# Minibinder edits against a VPS37 C-terminal domain

A histidine, flanked by a tyrosine and a nearby arginine, marked the largely helical binding site on this target, a VPS37 C-terminal domain-containing protein from Pentapetalae. The binder was a helical minibinder of 84 residues. All structures and binding outcomes here were computed, and none was measured.

Target sequence: MELRNQCRIIRTTELAAAQERLNELERQKMETLKFYSPASLLHRLQEAMNKTEEESESLHRQLLDREIDIGAFVQKYKKLRTTYHRRALTHLAVKTSLTG

Starting binder sequence: MRRNKLRRALLAIDELLDLIEHAKNVSDLRNVLQIVGQLIDEVDDDDDDEARFFRSQLQEIATIIRAIIRRRREERRRRRRRRA

Predicted complex (target, then binder):
């Protein structure tokens, strides 16, 4: 068998392996970009804000039904609202950078 | 610019929550409610997304203050009935 043929076969095999590795790296890159994309971040922030709002509504109901002490309610409510406001500010900042 | 305005507005809400936490009586809570009402009046730009968000947060705070006032009044009224 000619050495030139063997070199050509090895080169073709190395190109195929390199292409497969490139395809896998590109897939990993695309998955990472999807997770950190502005659209995905906005979605995750909105879901977190919705959950925090549901918790706030539950606390409000507990206050009205006298299931929670006033002092305990205020401390928990303040914590939820601080978290909600931080996420809302981040959500607005990301949304503004997309439309501006 | 706009982010700084909204950031200051949210800090004001945090200060309102502190005032509610340290309120000693219904009179203190009414004073906080009055401040909230004045802030709502000052946020009069209805075309700005940040202003609408801030107003909605102030309105929610007002609803919470009213709920706390109602509960404190009912507790005081129940104590007076038991003594009478």
């Amino acid at each position: 068998m000619e050495l030139r043929n063997q070199c050509r076969i090895i080169r073709t095999t190395e190109l195929a392996a390199a292409q497969e590795r490139l395809n896998e790296l590109e897939r990993q890159k695309m998955e990472t970009l999807k997770f950190y994309s502005p659209a995905s971040l906005l979605h995750r922030l909105q879901e977190a804000m919705n959950k925090t709002e549901e918790e706030s509504e539950s606390l409000h109901r507990q206050l009205l039904d006298r299931e929670i002490d006033i002092g305990a309610f205020v401390q928990k409510y303040k914590k939820l609202r601080t978290t909600y406001h931080r996420r809302a500010l981040t959500h607005l900042a990301v949304k503004t950078s997309l439309t501006g | 610019m706009r982010r700084n305005k909204l950031r200051r507005a949210l800090l004001a809400i945090d200060e309102l929550l502190d005032l509610i936490e340290h309120a000693k009586n219904v009179s203190d809570l009414r004073n906080v409610l009055q401040i909230v009402g004045q802030l709502i009046d000052e946020v009069d730009d209805d075309d700005d997304d940040e202003a609408r968000f801030f107003r909605s947060q102030l309105q929610e705070i007002a609803t919470i203050i009213r709920a706390i006032i109602r509960r404190r009044r009912e507790e005081r009224r129940r104590r007076r009935r038991r003594r009478a």

The starting model laid the binder's first and third helices against the target. Every edit below was made to the binder, and each variant was built on and compared with the baseline, the best design up to that point.

## Phenylalanine 53 to tyrosine, arginine 71 to glutamine

What this variant did to predicted binding was reduce it sharply. In the third helix, Phe53 had rested on target Tyr84 and Ala88, while Arg71 had lain against target Arg66 and Ile70 and hydrogen-bonded to the target's backbone. The variant could not be placed reliably, so neither the added hydroxyl nor the shorter side chain could be singled out. The starting design remained the baseline.

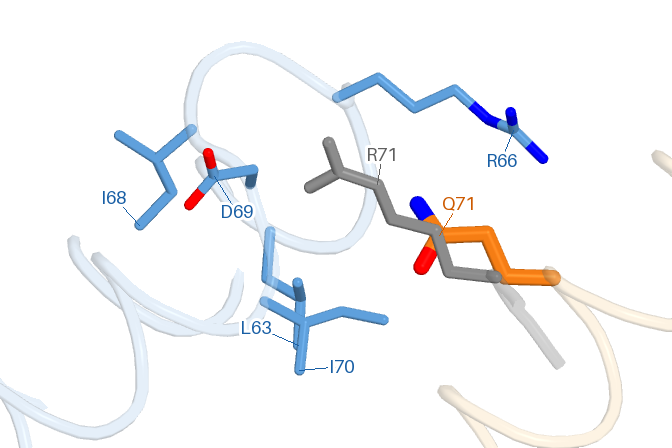
Arginine 71 to glutamine near target Leu63, Arg66 and Ile70, with the old side chain gray, the new one orange and target residues blue. These views use one predicted model apiece and draw its polar contacts as dashes; the text follows the consensus of the predictions, so the two can differ.

## Leucine 6 to glutamine, isoleucine 13 to serine

These edits made the binder a worse predicted partner and were dropped. In the first helix, Leu6 had covered target Leu92, and Ile13 had leaned on target His85. No dependable bound model emerged. Making both side chains polar probably removed useful hydrophobic contact.

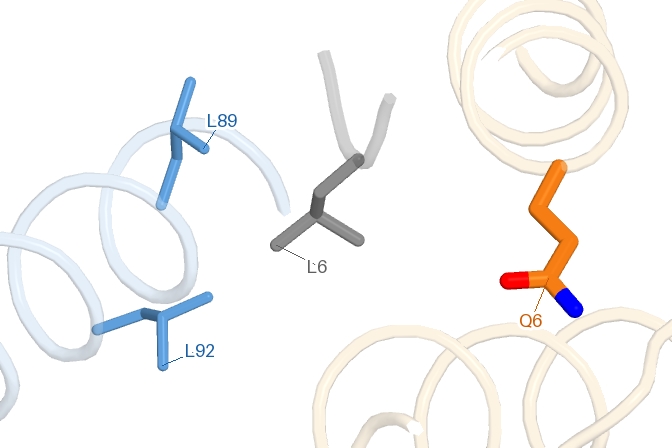
Leucine 6 to glutamine, overlaid on the earlier pose, beside target Leu89 and Leu92.

## Alanine 12 to lysine, glutamine 57 to glutamate, isoleucine 68 to methionine

This variant was a keeper, predicted to bind better, and became the baseline. In the third helix, Gln57 had hydrogen-bonded to target Arg81 and His85. Glu57 formed a salt bridge with Arg81, although it also sat near the like-charged target Glu53. Met68 exchanged isoleucine's contact with target Phe73 for target Ile70 and Val74, a nonpolar patch suited to its flexible chain. Position 12 had no lasting contact before or after. The charge pair and the repacking were both plausible contributors.

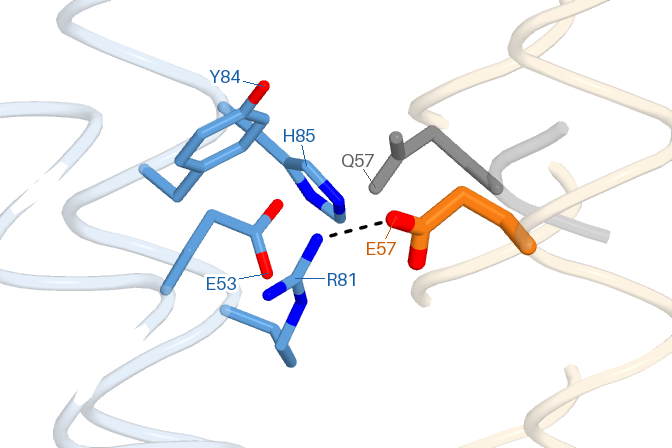
Glutamine 57 to glutamate among target Glu53, Arg81, Tyr84 and His85.

## Leucine 17 to methionine, arginine 70 to aspartate

Judged against the baseline, this pair diminished predicted binding and was discarded. Leu17, in the first helix, had fitted against target Tyr77, Lys78 and Arg81; methionine kept only the first two, suggesting a poorer fit. Binder position 70 stayed clear of the target, but its charge reversal might have mattered indirectly.

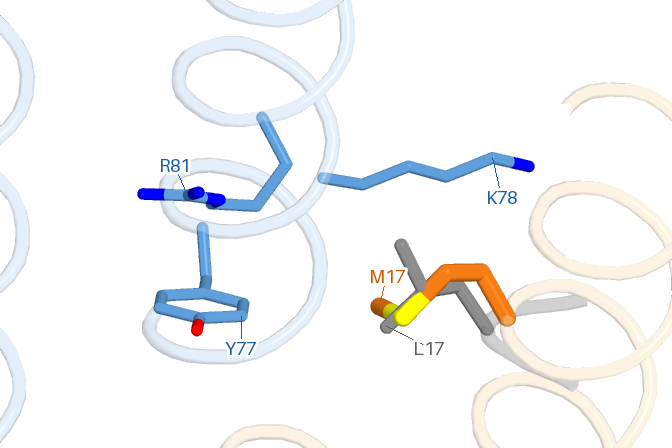
Leucine 17 to methionine beside target Tyr77, Lys78 and Arg81.

## Arginine 2 to isoleucine, leucine 10 to isoleucine, isoleucine 64 to lysine

The computed effect was a large loss of binding, and the edits were not kept. Arg2 had only grazed target Leu92, and Leu10 had covered target His85 and Leu89. Ile64, in the third helix, had nestled among target His60, Phe73 and Tyr77. Putting a charge among those rings was a likely cost, though three edits and no trustworthy pose left that uncertain.

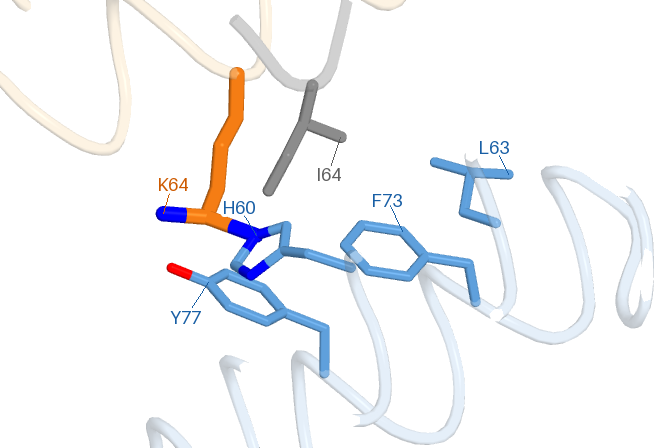
Isoleucine 64 to lysine among target His60, Leu63, Phe73 and Tyr77.

## Arginine 3 to methionine, aspartate 18 to leucine

With these edits the binder was expected to bind far worse, so the baseline stood. Arg3 had merely brushed target Leu92, whereas Asp18, further along the first helix, had formed a salt bridge with target Lys78. The variant found no convincing placement. Leucine could not supply the charge pair, making it the likelier culprit.

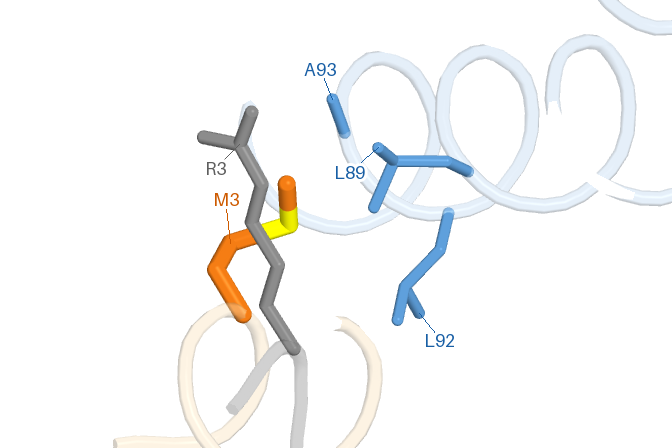
Arginine 3 to methionine near target Leu89, Leu92 and Ala93.

## Leucine 10 to alanine, methionine 68 to serine

This variant was one to drop, with far weaker predicted binding. Leu10 had met target His85 and Leu89, and Met68 had met target Ile70 and Val74. Such small replacements presumably stripped packing from both contacting helices, although no reliable complex was available to confirm it.

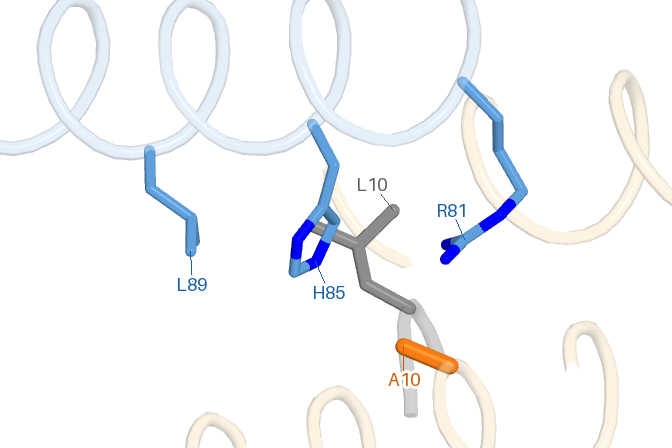
Leucine 10 to alanine near target Arg81, His85 and Leu89.

## Glutamate 57 to serine, glutamate 74 to glycine

Relative to the baseline, modelled binding fell steeply, and both edits were rejected. The two third-helix glutamates had formed salt bridges, Glu57 with target Arg81 and Glu74 with target Arg66. The variant's position was unresolved. Losing both charges probably hurt, and glycine may also have loosened the helix.

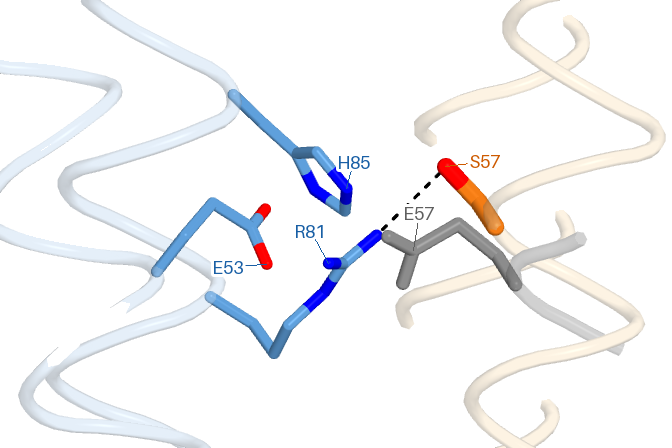
Glutamate 57 to serine near target Glu53, Arg81 and His85.

## Aspartate 18 to phenylalanine, glutamate 75 to isoleucine

What this pair did to predicted binding was weaken it greatly, and it was set aside. Glu75, late in the third helix, had hardly reached target Ile70, while Asp18 had paired with target Lys78. No credible pose remained. This second hydrophobic replacement of Asp18 strengthened the case for an acid there, though neither was tested alone.

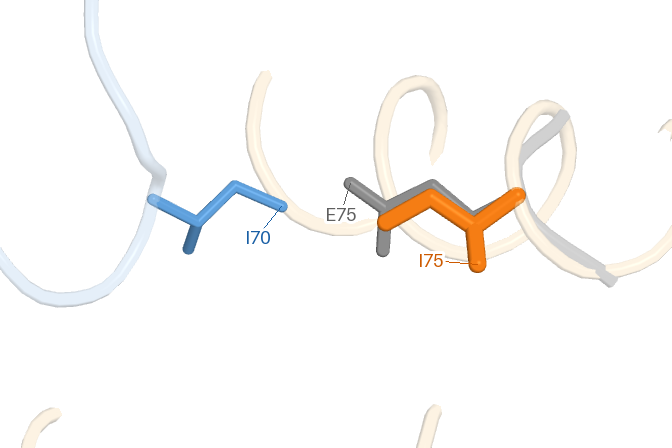
Glutamate 75 to isoleucine, overlaid on the earlier pose, near target Ile70.

## Leucine 10 to histidine, glutamate 60 to phenylalanine

These edits made the binder bind worse in the prediction and were not retained. His10 kept leucine's contact with target His85 but left target Leu89 to pack against and hydrogen-bond with target Arg81. In the third helix, Glu60 had skimmed target Tyr77, whereas Phe60 lay against target His60, Phe73 and Tyr77.

The binder also shifted. Its Asp14 gained a salt bridge with target Arg81, but contacts were lost between binder Leu6 and target Leu92, binder Ile13 and target His85, and binder Glu21 and target Lys78. The new interactions apparently did not repay those losses.

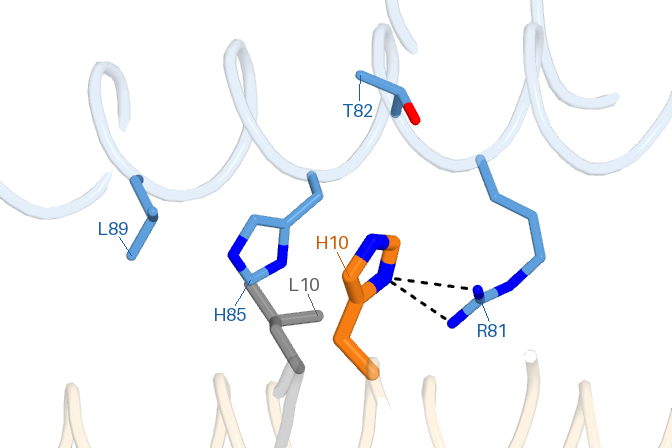
Leucine 10 to histidine among target Arg81, Thr82, His85 and Leu89.

## Arginine 3 to leucine, aspartate 14 to glutamate

This variant was worth keeping, with better predicted binding, and became the baseline. Where Arg3 had only brushed target Leu92, Leu3 settled onto both Leu92 and Ala93. Position 14 remained marginal, going from slight contact with target Thr82 and His85 to Thr82 alone. The likelier source of the gain was leucine extending the first helix's cover of a nonpolar surface.

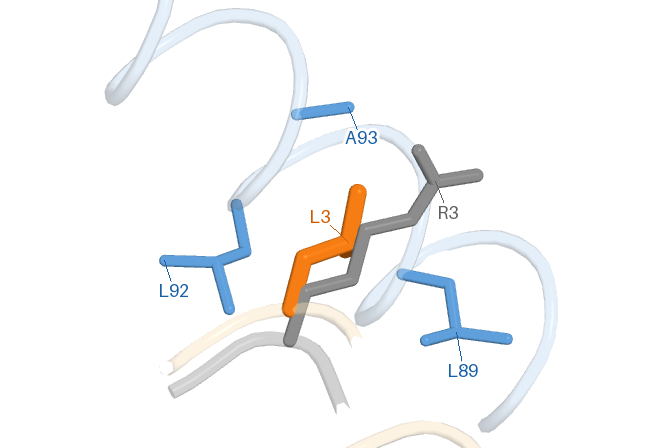
Arginine 3 to leucine beside target Leu89, Leu92 and Ala93.

## Leucine 3 to histidine, glutamate 21 to aspartate

Judged against the baseline, these edits lowered predicted binding and were dropped. His3 held on to target Leu92 but lost Ala93. Asp21, in the first helix, preserved glutamate's contact with target Val74 and salt bridge with Lys78, and added a hydrogen bond to target Gln75. With those interactions intact, the more polar residue at position 3 seemed the likelier cost.

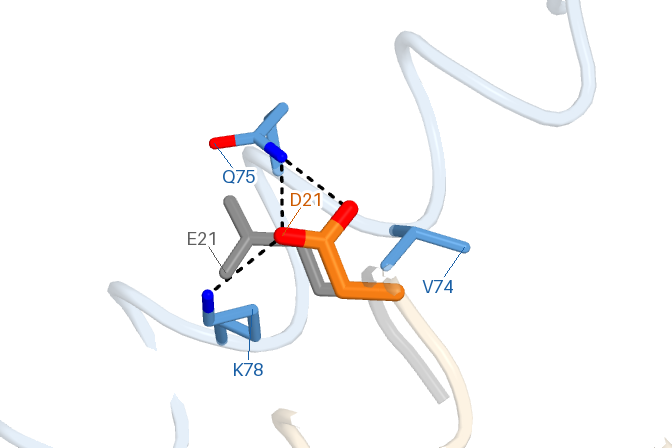
Glutamate 21 to aspartate beside target Val74, Gln75 and Lys78.

## Leucine 17 to isoleucine, glutamate 74 to arginine

The effect on computed binding was a steep decline, leaving the baseline unchanged. Leu17 had rested on target Tyr77, and Glu74 had paired with target Arg66. No dependable pose was found. Arginine would have turned that attraction into repulsion, and isoleucine's branching near the backbone may have fitted less well at position 17.

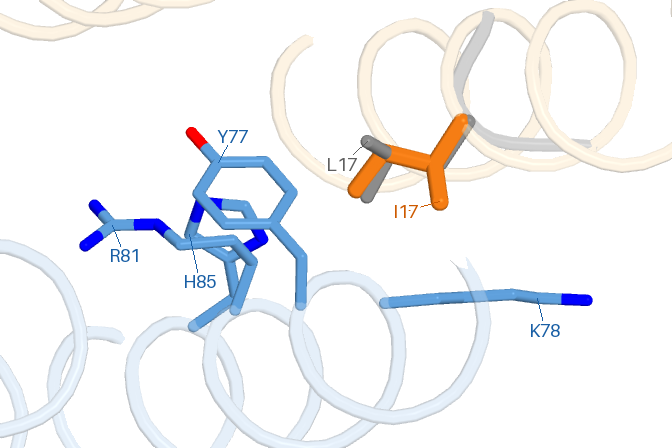
Leucine 17 to isoleucine, overlaid on the earlier pose, near target Tyr77, Lys78, Arg81 and His85.

## Leucine 10 to valine, arginine 71 to isoleucine

These edits made the binder a better predicted partner, and both entered the baseline. The smaller Val10 still reached target His85 and Leu89. Ile71 gave up arginine's hydrogen bonds to the target backbone but kept its packing on target Leu63, Arg66 and Ile70, without a positive charge next to Arg66. Relief of that repulsion may have helped. Elsewhere, binder Arg7 gained contact with target Leu89, and binder Phe53 with target His85.

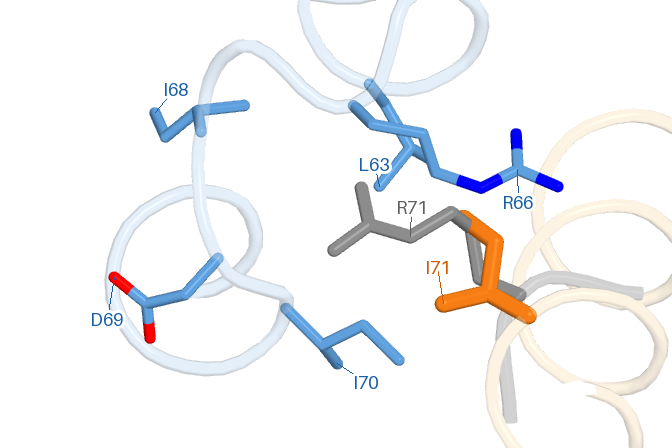
Arginine 71 to isoleucine beside target Leu63, Arg66 and Ile70.

## Arginine 7 to methionine, valine 10 to histidine

This variant was dropped, as it was predicted to bind worse. Arg7 and Val10 had both touched target Leu89; Met7 scarcely did, and His10 engaged only target His85, adding a hydrogen bond. Binder Leu6 lost target Leu92, and binder Glu57 lost its hydrogen bond to target His85. Both variants carrying His10 had thus weakened contact with the target's leucines, suggesting that histidine suited this position poorly.

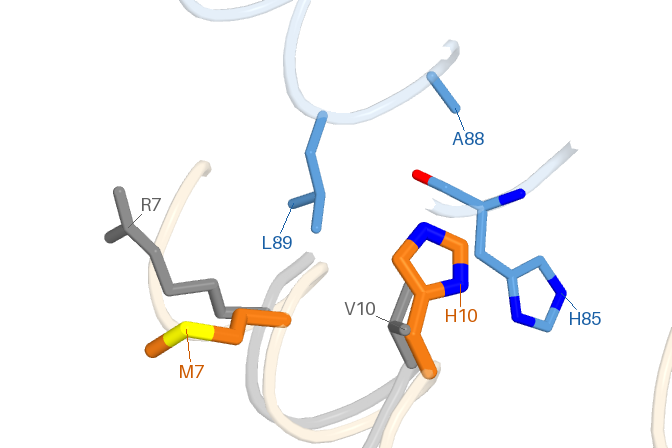
Valine 10 to histidine and arginine 7 to methionine near target His85, Ala88 and Leu89.

## Phenylalanine 53 to histidine, glutamate 60 to arginine

Compared with the baseline, this pair improved predicted binding and was carried forward. His53 kept phenylalanine's ring contacts with target Tyr84 and His85 and added a hydrogen bond to His85. Glu60 had hydrogen-bonded to target His60. Arg60 instead formed a salt bridge with target Glu53 and lay along Tyr77, though close to the positive target Arg81.

Binder Leu6 gained target Ala88, while target His85 lost its contact with binder Ile13 and its hydrogen bond with binder Glu57. Either new polar pairing could have outweighed those losses.

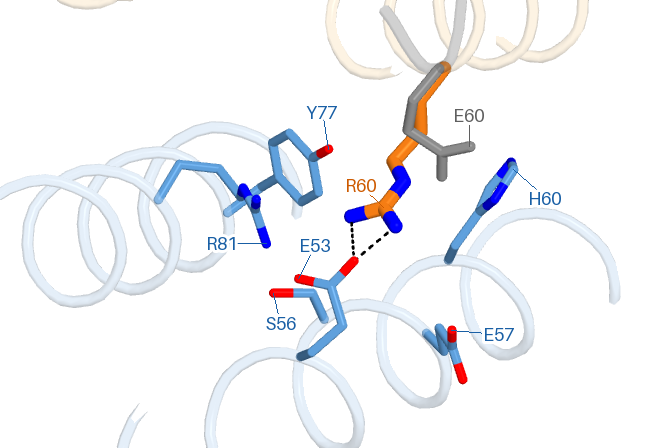
Glutamate 60 to arginine among target Glu53, His60, Tyr77 and Arg81.

## Glutamate 21 to lysine, glutamate 50 to tryptophan

What these edits did to modelled binding was reduce it, so neither was kept. Lys21 still touched target Val74 but lost glutamate's packing and salt bridge with target Lys78. In the third helix, Trp50 spread over target Ala88 and Leu92, where glutamate had only grazed Leu92. Any benefit from that cover was apparently too small to offset the charge reversal.

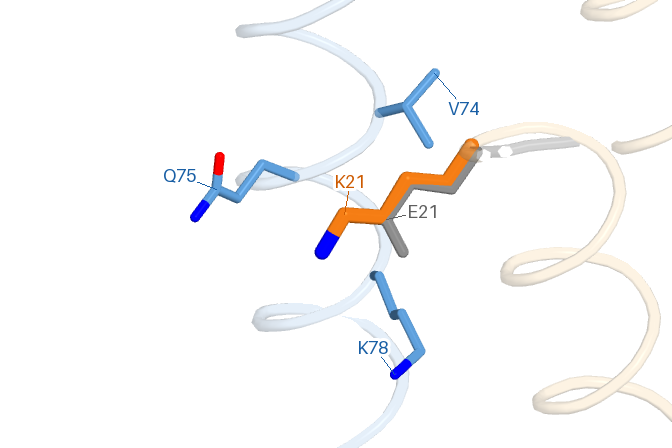
Glutamate 21 to lysine near target Val74, Gln75 and Lys78.

## Arginine 60 to asparagine, isoleucine 71 to aspartate, arginine 72 to isoleucine

These edits left predicted binding about the same and were not adopted. Asn60 lost the salt bridge with target Glu53 and only skimmed target His60 and Tyr77. Asp71 traded isoleucine's packing for a salt bridge with target Arg66, and position 72 stayed at the fringe of target Ile70. Binder His53 left target His85 to hydrogen-bond with target Glu53. Gains and losses may have cancelled, suggesting more than one workable arrangement.

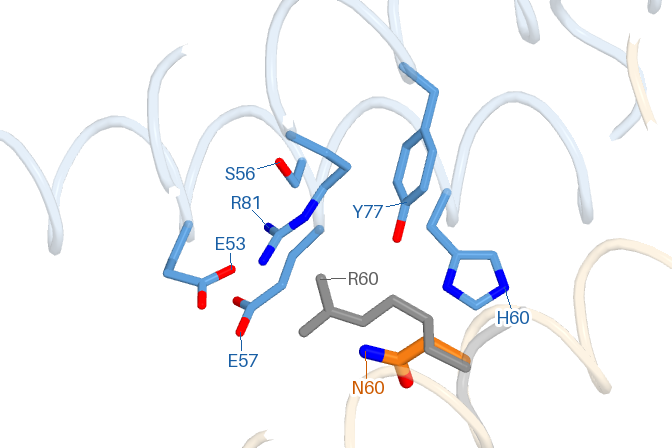
Arginine 60 to asparagine near target Glu53, His60, Tyr77 and Arg81.

## Asparagine 25 to threonine, aspartate 49 to glutamate

This variant brought no real gain or loss in predicted binding, and the baseline stood. Position 25, in a loop, and position 49, in the third helix, made no lasting target contact before or after, consistent with these mild edits mattering little.

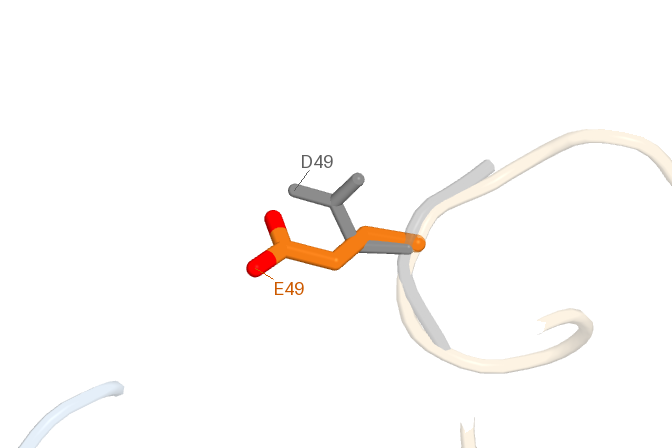
Aspartate 49 to glutamate, with no target residue close enough to be drawn.

## The final design

The best design was the variant that introduced His53 and Arg60, and it also carried Leu3, Val10, Lys12, Glu14, Glu57, Met68 and Ile71. It was predicted to bind far better than the starting design, with a confidently modelled interface.

Final binder sequence: MRLNKLRRAVLKIEELLDLIEHAKNVSDLRNVLQIVGQLIDEVDDDDDDEARHFRSELQRIATIIRAMIRIRREERRRRRRRRA

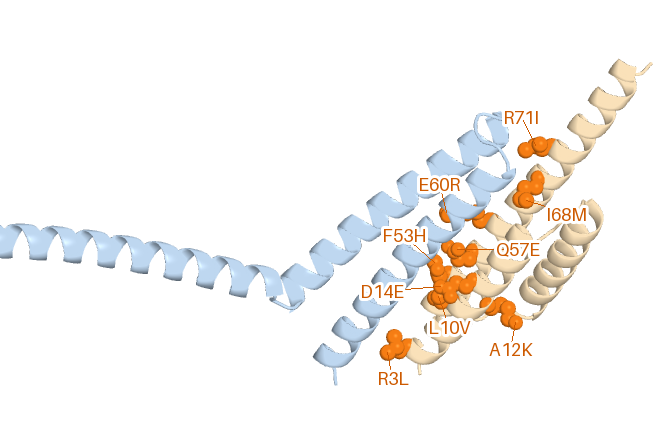
The final complex, with the target pale blue, the binder pale orange and side chains that differ from the start as orange spheres.

## What the target wanted from a binder

The predictions favored nonpolar cover at both ends of the site, although every preference was inferred from combined edits. Binder Leu3 and Leu6 covered the patch around target Leu92, with Val10 against target His85 and Leu17 against target Tyr77. At the other end, binder Ile64 met target Phe73 and Tyr77, and Met68 and Ile71 flanked target Ile70.

The predictions also favored acids opposite the target's basic residues: binder Asp18 and Glu21 for Lys78, Glu57 for Arg81, and Glu74 for Arg66. Binder His53 offered a ring and a hydrogen bond to target His85, and binder Arg60 paired with target Glu53. Positions 60 and 71 seemed more adaptable, since asparagine and aspartate were tolerated there together.

The changes to avoid, by these predictions, were removing or reversing those acidic charges, placing a charge at binder position 64, and putting polar or very small side chains at positions 3, 6, 10 and 68. Even similar side chains were not safe substitutes, as variants with methionine or isoleucine at position 17, or isoleucine at position 10, all fared worse.